# Minibinder variants against a ribosome recycling factor domain protein

The target was a ribosome recycling factor domain-containing protein from Alphaproteobacteria.

Target sequence: MGLRAGRANPAMLEPIMVDAYGSKMPLNQVGNVSAPESRLLTVSVWDASMAPAVEKAIRESDLGLNPMAEGGLIRVPIPDLSEERRKDMVKVAARYAEACKVAMRNIRRDGIEIARKAEKKG

Starting binder: MLEKLREAFEAGSRSLRMAIPLFEFYADDDPDDEEEETARAIAEAKKDADEARAELEKLKALLQ

A model of the two together, with the target as the first chain:
Amino acid sequence: MGLRAGRANPAMLEPIMVDAYGSKMPLNQVGNVSAPESRLLTVSVWDASMAPAVEKAIRESDLGLNPMAEGGLIRVPIPDLSEERRKDMVKVAARYAEACKVAMRNIRRDGIEIARKAEKKG
Amino acid sequence: MLEKLREAFEAGSRSLRMAIPLFEFYADDDPDDEEEETARAIAEAKKDADEARAELEKLKALLQ
Repeated sequence: MGLRAGRANPAMLEPIMVDAYGSKMPLNQVGNVSAPESRLLTVSVWDASMAPAVEKAIRESDLGLNPMAEGGLIRVPIPDLSEERRKDMVKVAARYAEACKVAMRNIRRDGIEIARKAEKKG
Repeated sequence: MLEKLREAFEAGSRSLRMAIPLFEFYADDDPDDEEEETARAIAEAKKDADEARAELEKLKALLQ
């Protein structure tokens, strides 16, 4: 089998943004994320009325997760995917990594140019 | 201008934080060449983020 034995890590949900109070905010700011089991994440929302929004945000993420809300607690089982589906998720990771690389290289290029212009004025 | 670069940095950082858990959870313990390329891309993204952060700190100091 050679699959990575994935262990649920609250950091998996960290990048998820939730529509809360008229704005988007990180999931960890609307609730507490825990990993009570190796293939289970839970989110305990501070405000139970936010549970549907948190559930929707997790479901619509690119992480392949199907959350289940139980009042103010959202249970997020970590699925055991087929090899083909697993490889697809790894390709999604590659797309995010490349997007980061492009973004950071643009920032560095623009920052160097701004610094160069500032030095010419002085 | 510096604020726009900081906002772009935060957006790029979110992309990296998506990539890491997807790879760590779904990649094979015995990765093939394609998965190794992805691991390299993540490492490069981490390095690029560190360099972008350093550039922003330099700009902050220069523009004060």

All structures and outcomes here were computed predictions, not laboratory measurements.

## p.Leu16Phe

The starting binder served as the template, meaning the best design so far. Its Leu16, in the first helix, touched target Cys100. Relative to the template, p.Leu16Phe made the predicted interaction neither stronger nor weaker. The larger ring reached only the same cysteine, and the template was kept.

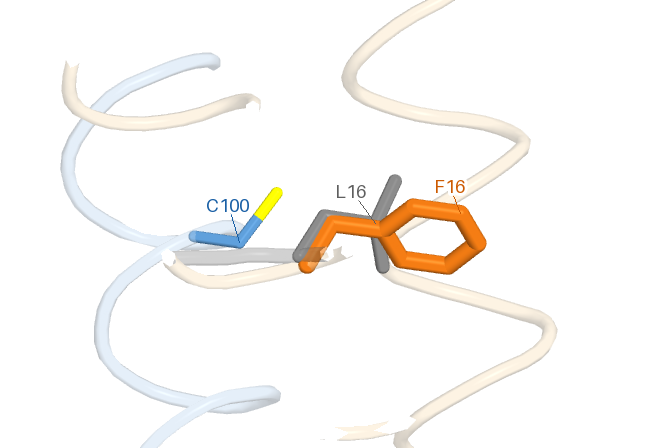
Binder p.Leu16Phe beside target Cys100, with the old side chain gray, the new one orange and target residues blue. The close-ups each come from a single predicted structure, whose polar contacts are dashed; some don't hold up in repeat predictions, and the text doesn't count them.

## p.Ala49Ser

Ala49, in the binder's second helix, lay against target Met104. The p.Ala49Ser variant was predicted to bind about as well as the template and was dropped. Serine kept the contact, suggesting room for a hydroxyl but no benefit from it.

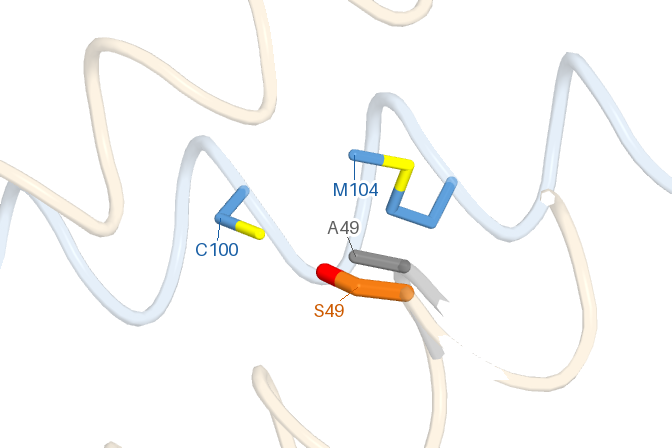
Binder p.Ala49Ser with target Cys100 and Met104.

## p.Glu55Val

Further along that helix, Glu55 touched target Arg108, Gly111 and Ile112 and hydrogen-bonded to the Ile112 backbone. The p.Glu55Val replacement had a neutral influence on predicted binding and was not adopted. Valine retained Arg108 and Gly111 but lost Ile112, so the hydrogen bond appeared dispensable.

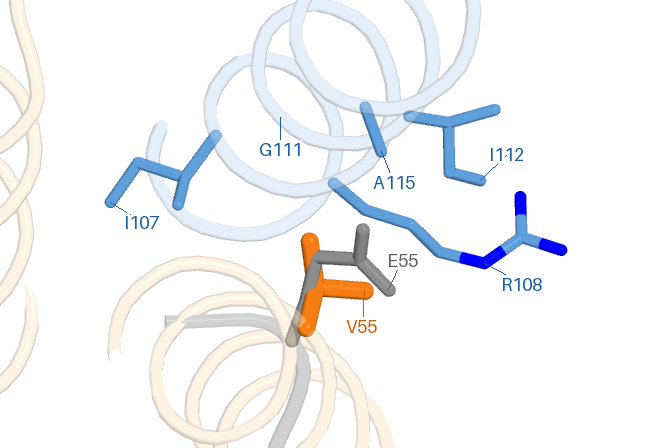
Binder p.Glu55Val near target Arg108, Gly111 and Ile112.

## p.Ala19Pro

Ala19, in the binder's first helix, nestled against target Ala93, Tyr96 and Ala97. Relative to the template, p.Ala19Pro weakened the modelled interaction and was rejected. Proline lost Ala97, while binder Leu22 left target Val92 and Ala93 and binder Ser15 left target Cys100. Lacking a backbone amide hydrogen, proline probably distorted the helix, which new contacts elsewhere did not offset.

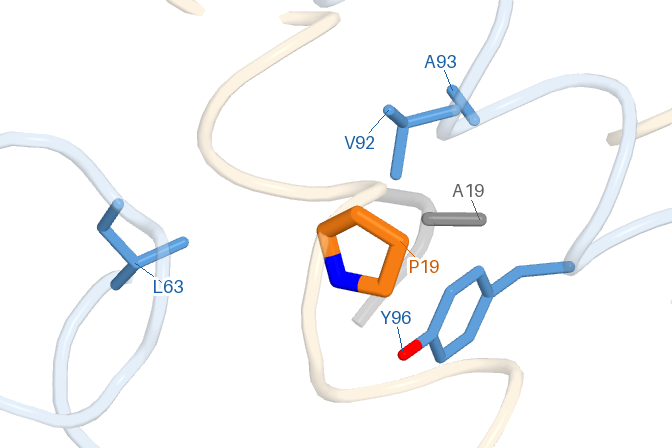
Binder p.Ala19Pro near target Val92, Ala93 and Tyr96, with the old binder overlaid on the new pose.

## p.Glu44Leu

Glu44, in the binder's second helix, formed a salt bridge with target Lys101. The p.Glu44Leu variant was expected to bind about as well as the template, which stayed in place. Leucine made no stable target contact, implying that the lost ion pair had contributed little.

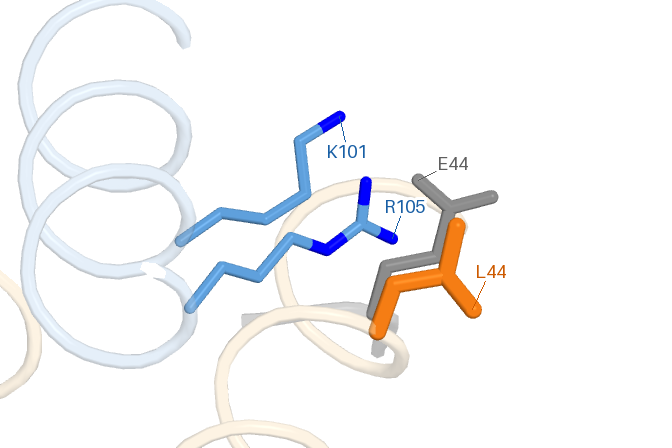
Binder p.Glu44Leu with target Lys101 and Arg105.

## p.Pro21Ala

Pro21, within the binder's first helix, rested on target Met12. The p.Pro21Ala replacement favored predicted binding, and this variant became the template. Alanine kept Met12 and added target Asn9 and Ala11. Binder Met18 also reached target Met12, although some contacts elsewhere were lost. Restoring a backbone hydrogen bond may have let the helix sit better on this patch.

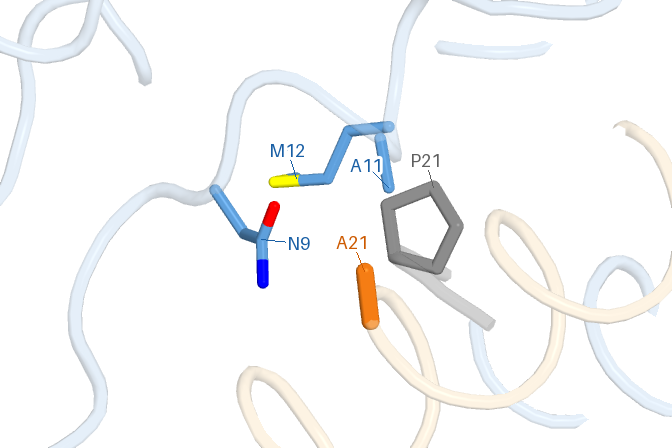
Binder p.Pro21Ala with target Asn9, Ala11 and Met12.

## p.Tyr26Ser

Tyr26, at the end of the binder's first helix, lay against target Leu81, Arg86 and Met89, with its backbone hydrogen-bonded to Arg86. Relative to the template, p.Tyr26Ser made the computed interaction weaker, so tyrosine was retained. Serine preserved only the backbone bond and was probably too small to fill the largely nonpolar space the ring had occupied.

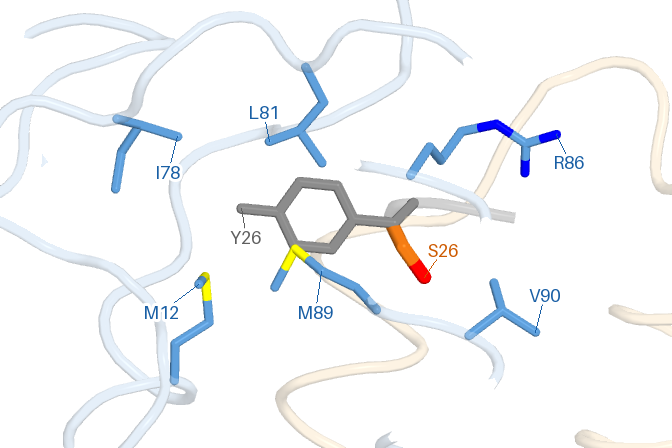
Binder p.Tyr26Ser near target Leu81, Arg86 and Met89.

## p.Ala49Val

Binder Ala49 still touched target Met104 in the template. The p.Ala49Val variant was predicted to bind about as avidly and was not carried forward. Valine, like serine, contacted only Met104, suggesting that this position accepted small side chains of either polarity.

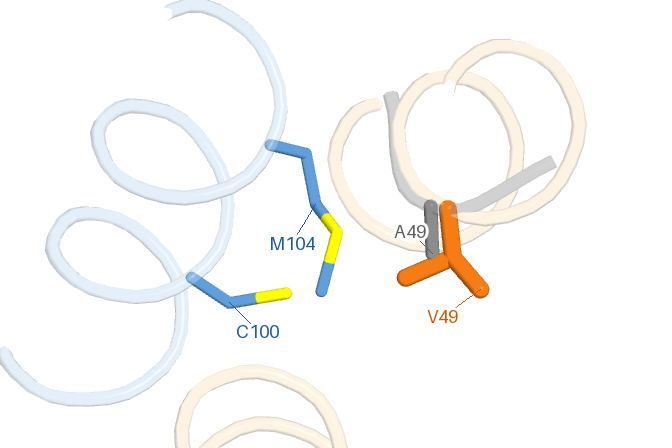
Binder p.Ala49Val with target Cys100 and Met104.

## p.Met18Arg

Met18, in the binder's first helix, sat among target Met12, Pro15, Leu63 and Tyr96. The p.Met18Arg replacement disfavored binding in the model and was discarded. Arginine gained a hydrogen bond to Tyr96 and kept Pro15 and Leu63, but both it and binder Leu22 lost Met12. Placing a charge in this hydrophobic patch likely cost more than the bond returned.

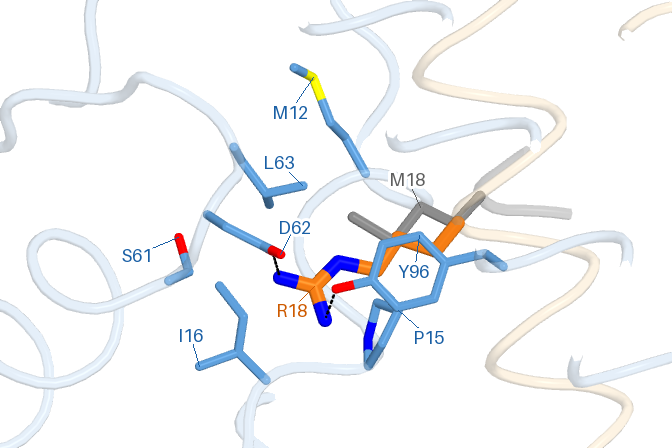
Binder p.Met18Arg among target Met12, Pro15, Leu63 and Tyr96.

## p.Phe23Asp

Phe23, also in the first helix, touched target Val90. Relative to the template, p.Phe23Asp neither strengthened nor weakened the predicted interaction and was set aside. Aspartate only grazed target Arg4, Val90 and Ala93, while binder Thr38 gained a hydrogen bond to the Val90 backbone. The ring's contact may have been peripheral, or its loss compensated.

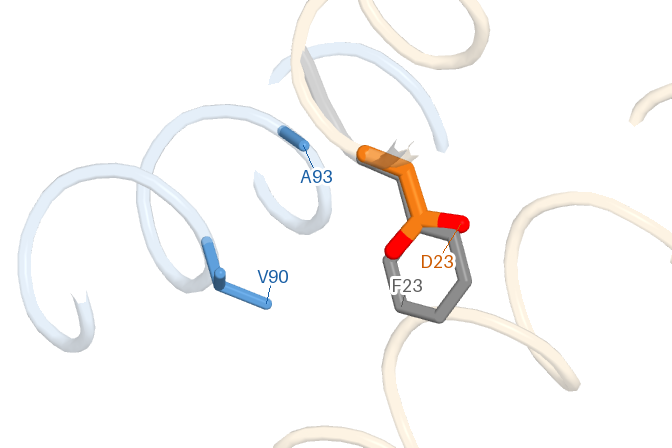
Binder p.Phe23Asp with target Val90 and Ala93.

## p.Phe9Tyr

Phe9, earlier in that helix, leaned on target Met104 and Ile107. The p.Phe9Tyr variant was expected to bind much as the template did and was not kept. Tyrosine covered the same residues, and its hydroxyl apparently found no partner on the target.

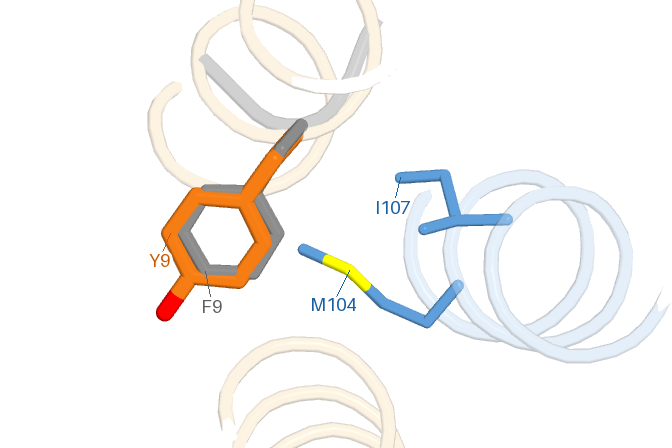
Binder p.Phe9Tyr with target Met104 and Ile107.

## p.Arg14Gln

Arg14, in the binder's first helix, contacted target Glu14, Pro15 and Pro26. The p.Arg14Gln replacement was neutral for modelled binding, leaving the template unchanged. Glutamine traded those contacts for a hydrogen bond to the Pro15 backbone, and binder Arg17 lost its salt bridge to target Glu14. Gains, including binder Leu22 meeting target Tyr96, may have balanced the losses.

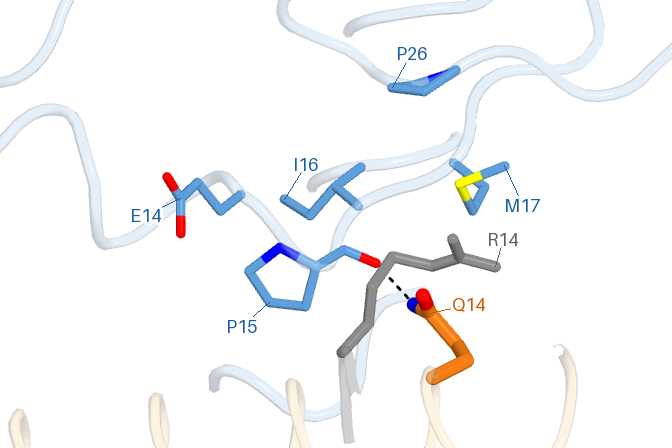
Binder p.Arg14Gln near target Glu14, Pro15 and Pro26.

## p.Asp28Ala

Asp28, in the loop between the binder's helices, sat near the like charge of target Glu83. Relative to the template, p.Asp28Ala left the predicted interaction about the same and was not adopted. Alanine merely brushed target Arg86. Any repulsion it relieved was presumably minor.

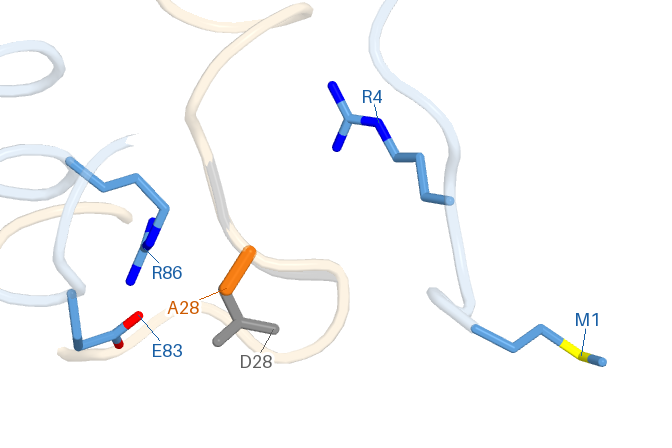
Binder p.Asp28Ala near target Glu83 and Arg86.

## p.Phe25Ile

Phe25, late in the binder's first helix, touched target Gly6, Arg7, Ala8, Met12, Arg39 and Ile78. The p.Phe25Ile variant was predicted to bind far more avidly than the template and took its place. Isoleucine contacted only Met12. Elsewhere, binder Arg14, Ser15 and Met18 picked up target Met17, Cys100 and Asp62, respectively, while contacts with target Glu14 and Pro26 were lost. These shifts did not readily explain so large a gain. Possibly the bulky ring had crowded the target's N-terminal loop.

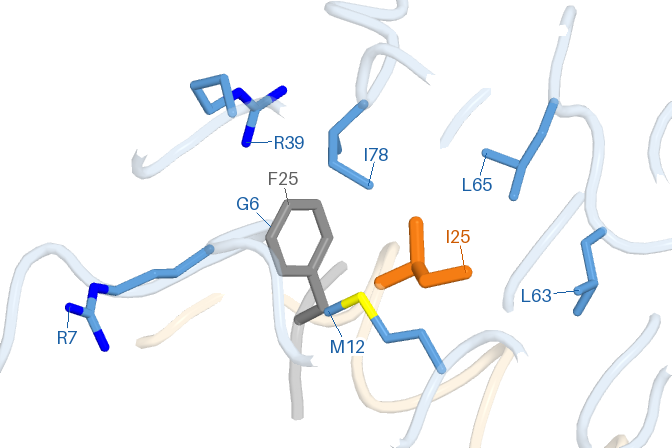
Binder p.Phe25Ile near target Gly6, Arg7, Met12, Arg39 and Ile78.

## p.Glu51Lys

Glu51, in the binder's second helix, formed a salt bridge with target Arg108. The p.Glu51Lys replacement had a neutral influence on computed binding and was dropped. Lysine still touched Arg108 despite their like charges, perhaps because water screened the pair.

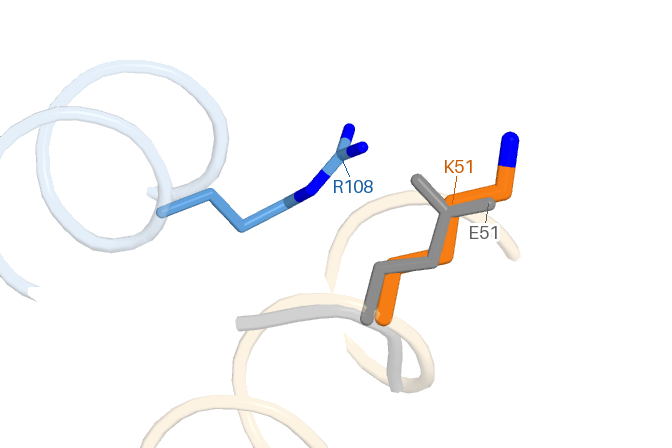
Binder p.Glu51Lys with target Arg108.

## p.Asp48Glu

Asp48, a turn earlier, touched target Met104 and formed a salt bridge with target Arg105. Relative to the template, p.Asp48Glu made the predicted interaction neither stronger nor weaker, so aspartate stayed. The longer glutamate kept those contacts, reached target Lys101 and added a salt bridge to target Arg108. Extra ion pairing here seemed to add little.

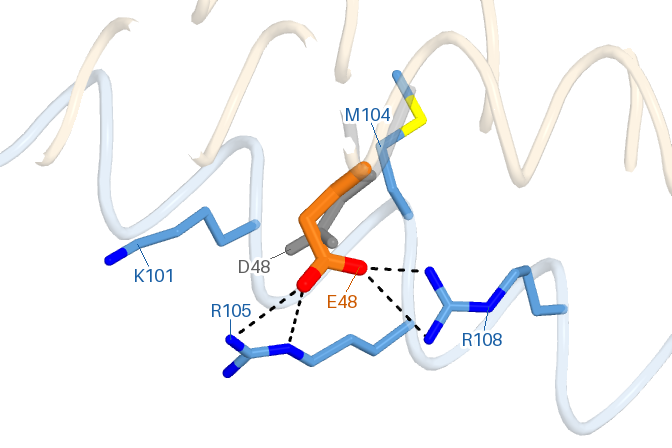
Binder p.Asp48Glu with target Lys101, Met104, Arg105 and Arg108.

## Final design

The best design carried p.Pro21Ala and p.Phe25Ile. It was predicted to bind far better than the starting binder, with a confidently modelled interface.

Final binder: MLEKLREAFEAGSRSLRMAIALFEIYADDDPDDEEEETARAIAEAKKDADEARAELEKLKALLQ

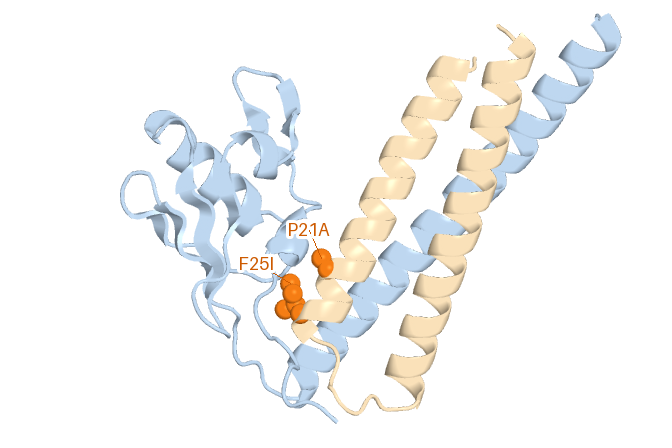
The final complex, with the target pale blue, the binder pale orange and the p.Pro21Ala and p.Phe25Ile side chains as orange spheres.

## What the predictions favored

Every replacement that shifted predicted binding fell between binder positions 18 and 26. There the predictions favored nonpolar Met18 against target Pro15, Leu63 and Tyr96, and small, helix-friendly Ala19 against target Ala93, Tyr96 and Ala97. They also favored Ala21 and aliphatic Ile25 against target Met12, and aromatic Tyr26 against target Leu81, Arg86 and Met89. Binder Leu22 sat in the middle of this patch but was never varied.

Binder positions 9, 14, 16, 23, 28, 49 and 55 tolerated the replacements tried. Removing, reversing or adding individual salt bridges to target Lys101 and Arg108 made little predicted difference.

Overall, the predictions favored an unbroken helix with well-fitted hydrophobic side chains. They argued against proline at binder position 19 or 21, arginine at 18, a bulky phenylalanine at 25, and shrinking Tyr26 to serine.